Substitutions in a minibinder against the copper chaperone PCu(A)C

The binder covers a surface of the Halieaceae copper chaperone PCu(A)C that is built mostly from β-strands and mixes nonpolar side chains with charged ones. It is a 68-residue minibinder that meets this surface with its first strand and second helix. All structures here are computer models, and the binding outcomes drawn from them are predictions rather than measurements.

Target sequence: MFSRILTFAGAMMLAPALVAESSGVSIENAWVRALPPVQQTTAAYLTLRNSGDAPAKVVGATVAGAGKVEIHTSREVDGLVRMEQLTTLEVAPQGTYALAPGGTHLMLFELEAMPQPGETRALCIEFASVDNVCVEAEVRKGAPTQADHHHHH

Starting binder: GRRIKDVELEIFEKDGKKPEREYYGRLIIYYEDDDGNEEIEEIEEENKETAWDLYFQAEAEKLSQERQ

Folding the sequences together gives this model.
Amino acid sequence: MFSRILTFAGAMMLAPALVAESSGVSIENAWVRALPPVQQTTAAYLTLRNSGDAPAKVVGATVAGAGKVEIHTSREVDGLVRMEQLTTLEVAPQGTYALAPGGTHLMLFELEAMPQPGETRALCIEFASVDNVCVEAEVRKGAPTQADHHHHH
Amino acid sequence: GRRIKDVELEIFEKDGKKPEREYYGRLIIYYEDDDGNEEIEEIEEENKETAWDLYFQAEAEKLSQERQ
Repeated sequence: MFSRILTFAGAMMLAPALVAESSGVSIENAWVRALPPVQQTTAAYLTLRNSGDAPAKVVGATVAGAGKVEIHTSREVDGLVRMEQLTTLEVAPQGTYALAPGGTHLMLFELEAMPQPGETRALCIEFASVDNVCVEAEVRKGAPTQADHHHHH
Repeated sequence: GRRIKDVELEIFEKDGKKPEREYYGRLIIYYEDDDGNEEIEEIEEENKETAWDLYFQAEAEKLSQERQ
């Protein structure tokens, strides 16, 4: 009677469900913005989740097809928004950090070619004290709320 | 041609509430031509997502020029 073998096979499939926390950090909902083809710069967005007990300090990132990646954030001073580069950012223990349009984001410079919607790009986040985390980021023209195309010219 | 010297986004929305006037914000692009003359372009935009998209595109172009 070895019906327990199916249970072990199910347990082997649980590895993907255990959230790839090989450092306590995971990447969720990663995507790269497609801009007009004449541009050699674009952005990527994602959410970082830190399930570990220590702060996770991001020190860099890579995206396939980009020559350089920087972390940037928007800062408002007296009602005026300006973009500034961050050299690091931290994700609190048991916390999340969203990189989203209008906030903190990855800037992708020196693109070999502007990625097209429907493509993917390997995206890795680099940490000071833990292993890098990598995912496939989908390429999209804009945020998921583009159902209303009033300004689609 | 002219180059982007600076980009600013002025937001009229306060505390996450839409402004009661017709514009969400104003994109301000500062240009400099080959002779060092400055030019300013202002674009008022009613839609939040469009305003941020235009702001990002202008910033991306400026930053690309700076990293060349």

Binder residues 8 to 11 run along target residues G79 to R82, while the helix, from W52 to R67, lies across the target's M83, M107 and F109. Each mutant is made from, and compared with, the best design so far, called the template.

The first mutant combines E8K, F56I and S64A. In the template, E8 forms a salt bridge with target R82, F56 rests against target L35, T42, A43 and M107, and S64 grazes target T41 and F109. Predicted binding is about the same, and the template stays. The binder shifts, K8 finds no steady partner, and I56 meets target M83, H105 and M107. New contacts in the shifted pose may offset the lost salt bridge.

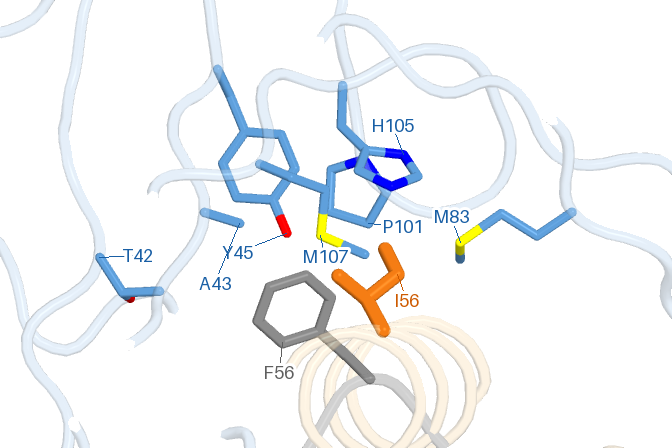
F56I near target M83, H105 and M107, with the old side chain in gray, the new one in orange and target residues in blue. Only one of the repeated predictions is pictured each time, with dashes for its possible hydrogen bonds; some don't hold up in repeat predictions, and the text doesn't count them.

The next mutant carries E10N, Y55W and F56M. E10 lies against target L80, and Y55 covers target V81, R82 and M83 while hydrogen bonding to the M83 backbone. F56 sits by target A43 and its neighbors. Predicted binding is weaker. N10 bonds to the backbone of target G79, W55 reaches target S74 but lacks the M83 hydrogen bond, and M56 keeps only A43. Thinner packing at 56 may contribute, though the substitutions cannot be separated.

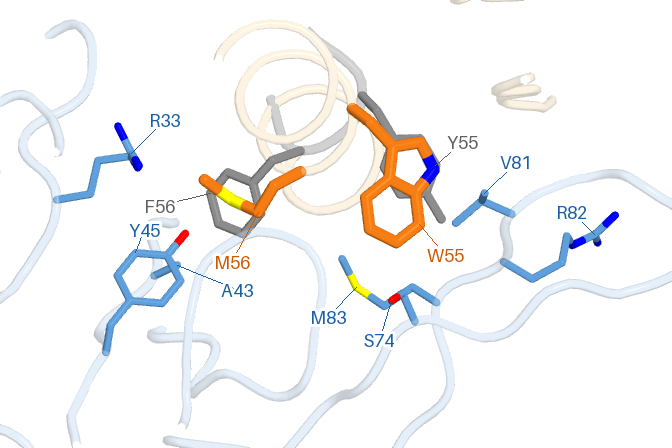
F56M and Y55W with target A43, S74, V81, R82 and M83.

D6P, E10D and E61T replace a residue that brushes target R82, the partner of target L80, and a residue with no steady contact, respectively. The set is predicted to destabilize the complex. P6 loses touch with the target, D10 still meets L80, and T61 skims target Q39. These small changes explain little, although proline, lacking a backbone NH, may disturb the binder's strand.

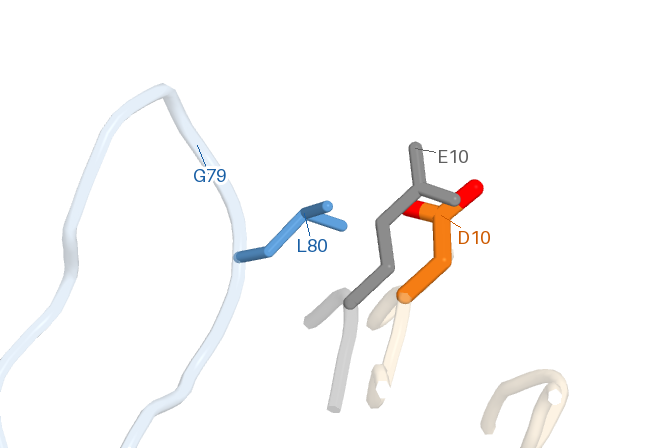
E10D beside target G79 and L80.

E10K, made alone, reverses the charge next to target L80. Predicted binding is essentially unchanged, and the substitution is not kept. K10 leaves L80, lies against target G79 and hydrogen bonds to the backbone of target D78. A negative charge therefore seems unnecessary here.

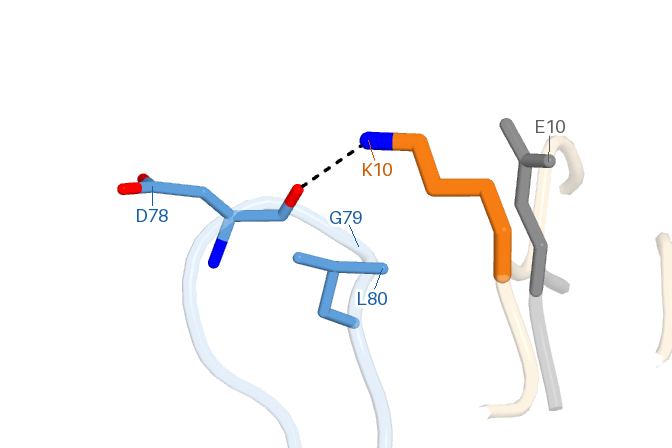
E10K with target D78, G79 and L80.

E8D, L9A and E10I alter three consecutive strand residues. E8 pairs with target R82, L9 touches target V81 and shares a backbone hydrogen bond with it, and E10 meets target L80. Predicted binding is weaker. The model cannot place this mutant reliably, so its contacts are unknown. Shorter side chains at 8 and 9 might support the strand pairing less well.

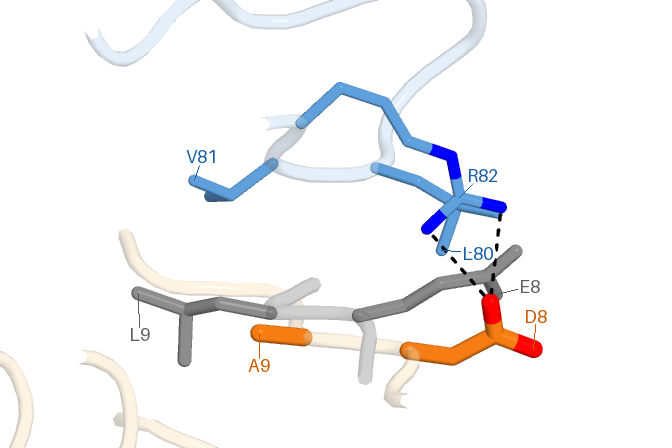
L9A and E8D with target L80, V81 and R82.

N47H changes a binder loop residue that has no lasting contact with the target. The predicted stability of the complex is about the same, and the template is retained. H47 also makes no steady contact, which probably explains the tolerance despite small rearrangements elsewhere.

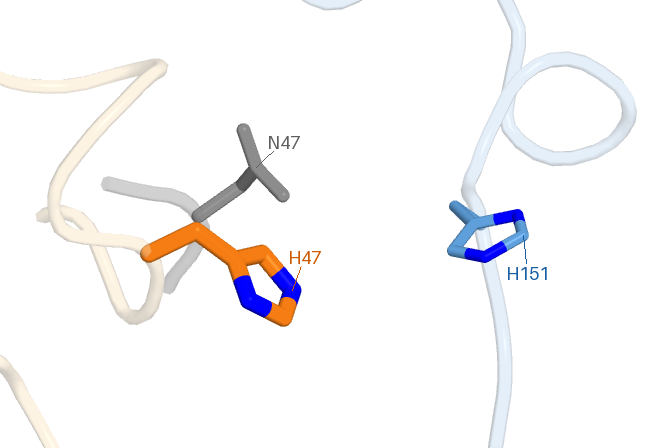
N47H shown with target H151.

Y55F removes the hydroxyl from the ring that covers target V81, R82 and M83, where the tyrosine also hydrogen bonds to the M83 backbone. Predicted binding is much stronger, and this mutant becomes the template. F55 keeps the same neighbors without the hydrogen bond. Binder F56 now reaches target M83, and binder S64 bonds to target T41. Burying a hydroxyl means stripping away its water, and the hydrogen bond may not have repaid that cost. A plain ring appears to suit this patch, a reading consistent with the earlier result for the larger, partly polar tryptophan.

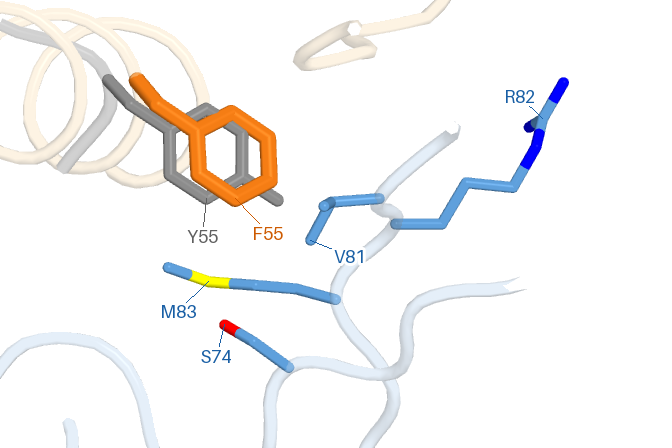
Y55F against target S74, V81, R82 and M83.

I11Y replaces a strand residue that touches target V81 and makes a backbone hydrogen bond with target G79. The substitution is predicted to destabilize the complex. Y11 still meets V81, but the bond to G79 is gone, and binder L63 loses target H72. The bulky ring probably pushes this end of the strand out of position.

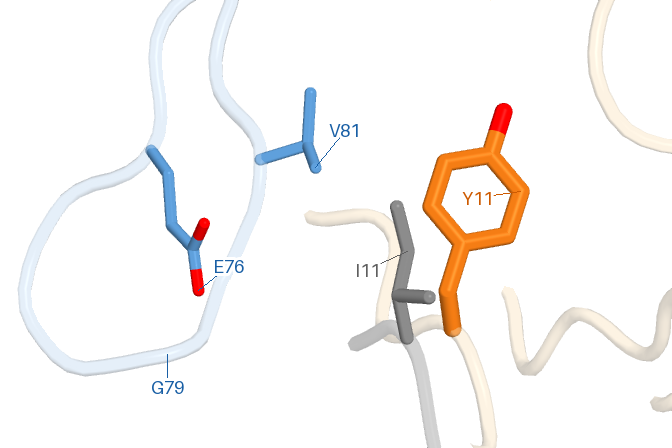
I11Y with target E76, G79 and V81.

E8L, L9S and F56M act on both strand and helix. E8 holds the salt bridge to target R82, L9 pairs with the backbone of target V81, and F56 contacts target L35, T42, A43, M83 and M107. Predicted binding is far weaker. No dependable binding arrangement emerges, so any explanation is tentative. Losing the charge at 8, the nonpolar bulk at 9 and the ring at 56 may weaken several supports at once.

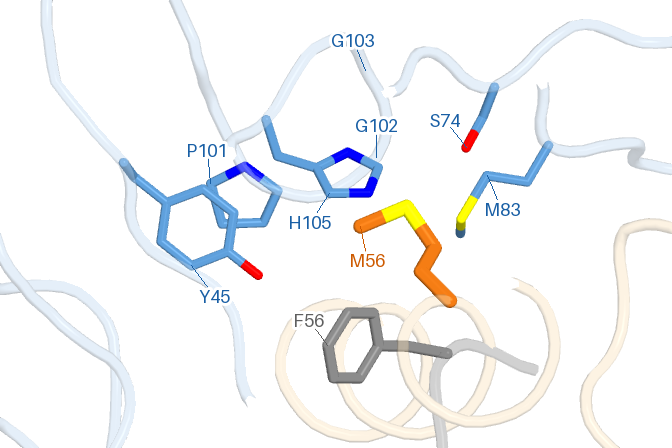
F56M with target Y45, S74, M83 and H105.

E59R puts a positive charge in place of a glutamate that leans on target M83. This single change is predicted to destabilize the complex greatly. R59 keeps M83 and adds a hydrogen bond to target H72, while binder F55 loses target R82. A long, positive side chain may be hard to accommodate among these histidines and methionines, and the added hydrogen bond does not appear to compensate.

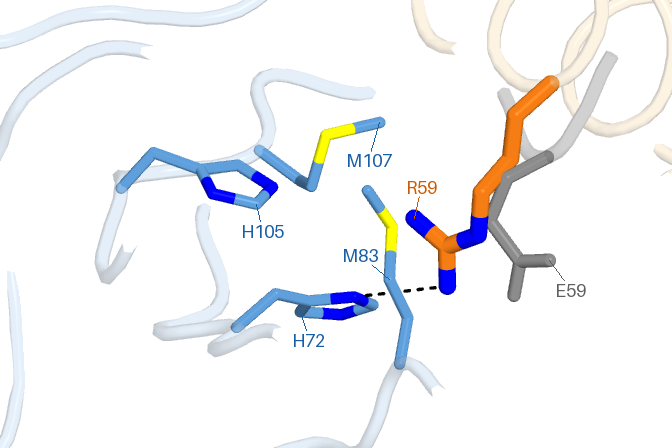
E59R with target H72, M83, H105 and M107.

Another mutant combines L9F, L63A and R67Q. L9 pairs with the backbone of target V81, and L63 contacts target H72 and F109. R67 lies on F109 and forms a salt bridge with target E70, close to the like charge of target K68. Predicted binding is much weaker. F9 keeps the backbone bond and touches V81, but A63 and Q67 make only glancing contacts. The binder moves, and its salt bridges to target R82 disappear. Loss of the grip at the helix end is a plausible cause, though no substitution is isolated.

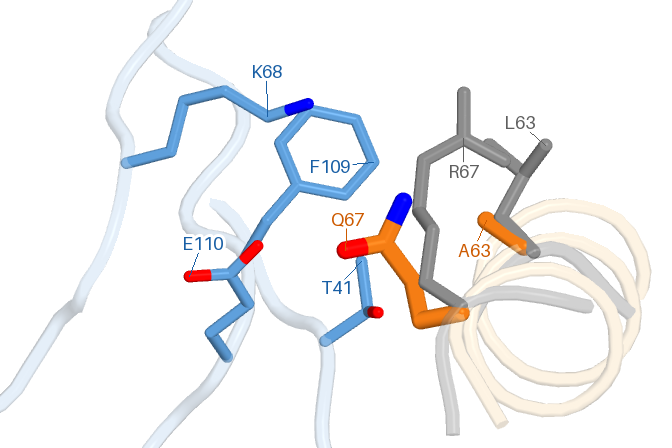
R67Q and L63A near target T41, K68, F109 and E110, with the old binder laid onto the new pose.

L9M, E10L and D53Q replace the partners of target V81, L80 and R33, the last of these a salt bridge. Together they are predicted to destabilize the complex. M9 preserves the backbone bond, L10 only skims target G79 and L80, and Q53 has little contact with R33. A neutral amide cannot reproduce the charge pair, which may account for part of the loss.

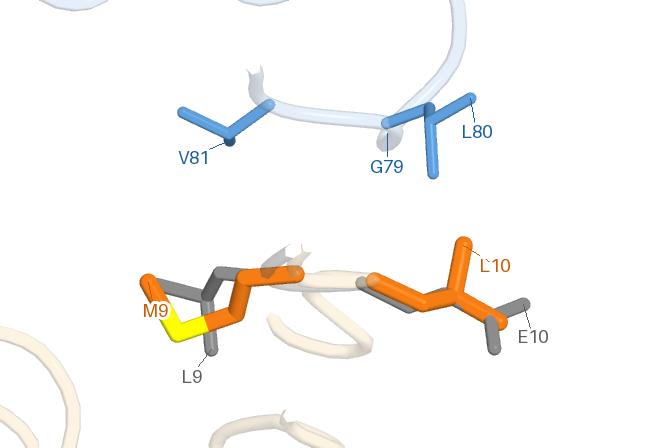
L9M and E10L with target G79, L80 and V81.

E20S, L63F and S64T come next. E20, in the binder's first helix, has no steady target contact, L63 meets target H72 and F109, and S64 hydrogen bonds to target T41. The combination is predicted to stabilize the complex, and all three substitutions enter the template. F63 adds target M83 to its neighbors, T64 keeps the T41 bond, and S20 remains out of contact. Binder E59 gains a hydrogen bond to the M83 backbone, and binder A60 meets target M107. The larger ring may fill the space between H72, M83 and F109 better, but the gain belongs to the set as a whole.

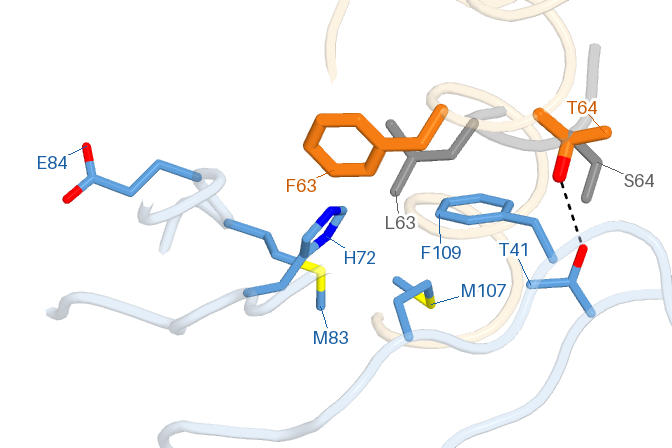
L63F and S64T with target T41, H72, M83, M107 and F109.

F56L, Q57E and E61Q all lie in the second helix. F56 now contacts target T42, A43, H105 and M107, Q57 grazes target Q39, and E61 has no regular partner. Predicted binding is far weaker. L56 retains only A43 and M107, E57 meets target L35, and the binder shifts, losing the E59 hydrogen bond and the contacts of A60 with M107 and F63 with M83. The smaller residue at 56 may contribute, but the tolerated F56I mutant cautions against blaming loss of the ring alone.

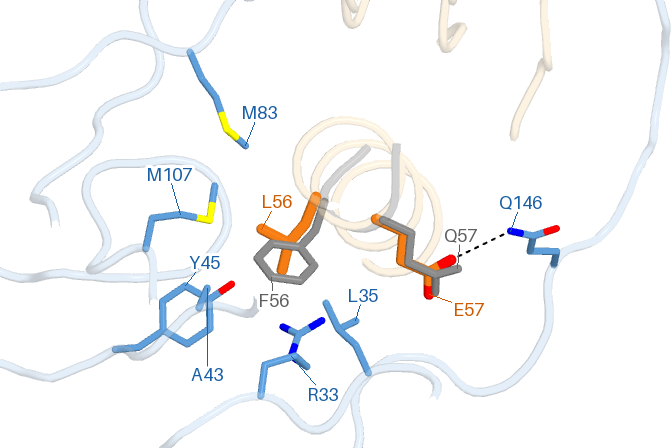
F56L and Q57E near target L35, A43, M83 and M107, with the old binder laid onto the new pose.

Q57E is then made alone, charging the residue that brushes target Q39. Predicted binding is weaker, by less than in the preceding mutant. E57 lightly touches target L35 and Q39, and the same contacts of binder E59, A60 and F63 are lost, although F56 and F63 find others. A carboxylate near nonpolar L35 may unsettle the helix, and it probably explains part of the preceding result.

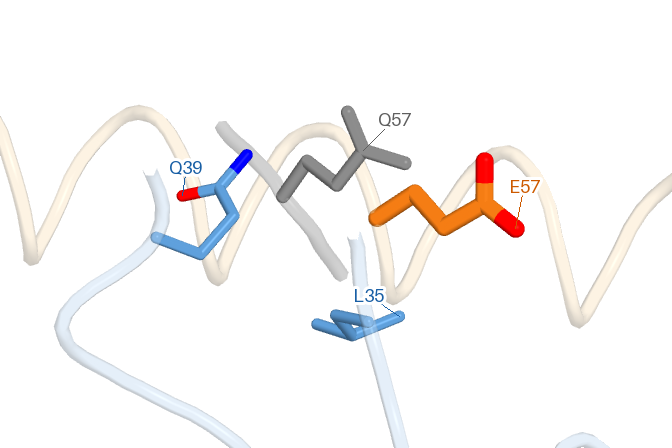
Q57E beside target L35 and Q39.

E59M replaces the glutamate that both touches target M83 and bonds to its backbone. The change is predicted to destabilize the complex. M59 keeps the contact but not the hydrogen bond. Since arginine also fares poorly, the position seems to favor an acidic side chain over a nonpolar or positive one.

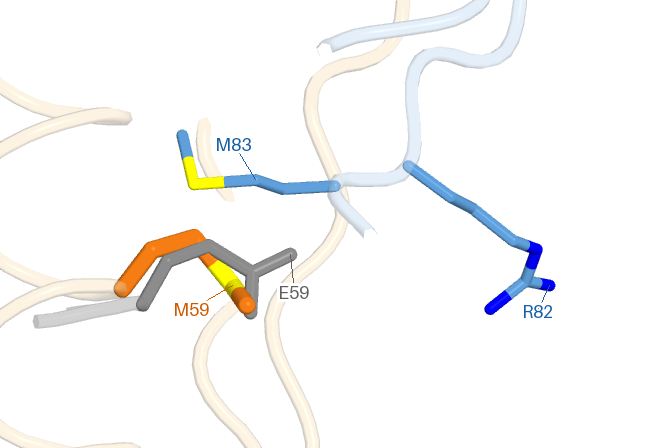
E59M with target R82 and M83.

P19D, W52H and E61Q change two residues without steady target contacts and the tryptophan that spans target S74, V81 and G102. Predicted binding is weaker. None of the new residues holds a lasting contact. Histidine is probably too small and polar to replace the tryptophan, although the other substitutions may also matter.

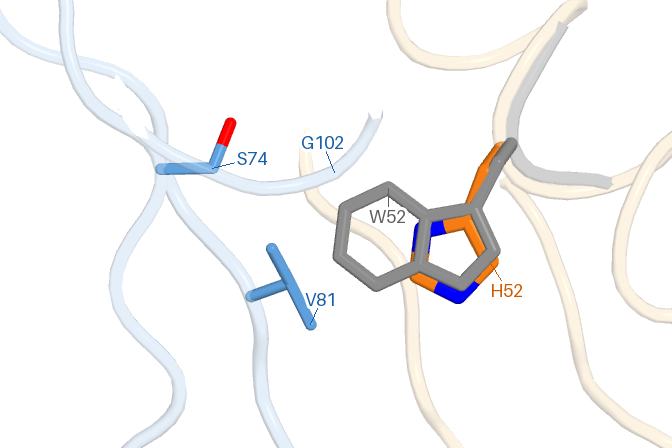
W52H with target S74, V81 and G102.

The best design carries E20S, Y55F, L63F and S64T. Its interface is modeled with confidence, and its predicted binding is much stronger than that of the starting binder.

Final binder: GRRIKDVELEIFEKDGKKPSREYYGRLIIYYEDDDGNEEIEEIEEENKETAWDLFFQAEAEKFTQERQ

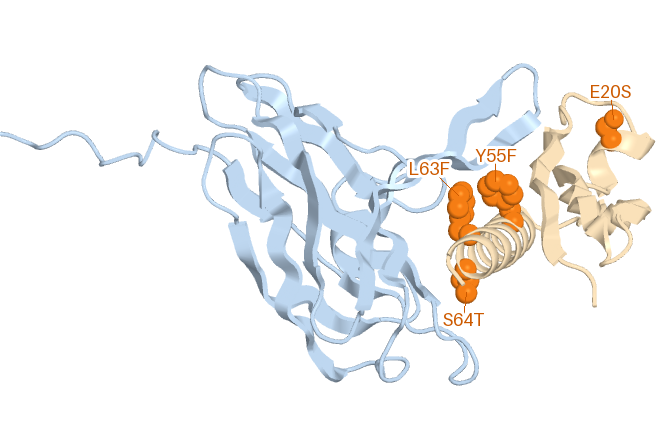
The whole final complex, with the target in pale blue, the binder in pale orange and the side chains that differ from the start as orange spheres.

The predictions favor a binder that pairs a strand with the target and lays aromatic rings around target M83. On the strand, L9 and I11 supply backbone hydrogen bonds to target V81 and G79, and isoleucine is preferred to tyrosine at 11. On the helix, the clearest preference is phenylalanine over tyrosine at 55, against target V81 to M83. W52 over target S74 and V81, F56 by target A43 and M107, and F63 between target H72, M83 and F109 complete the nonpolar face, though these positions were varied only in combinations.

Around that face, the favored design has glutamate at 59 by target M83, neutral glutamine at 57 and a hydroxyl at 64 for target T41. Binder E8, D53 and R67 complement the charges of target R82, R33 and E70, without isolated evidence for any one pair. Lysine at 10 and histidine at 47 are tolerated. The predictions argue against arginine or methionine at 59 and glutamate at 57, and, less directly, against smaller residues at 52 and 63 or several simultaneous changes to the pairing strand.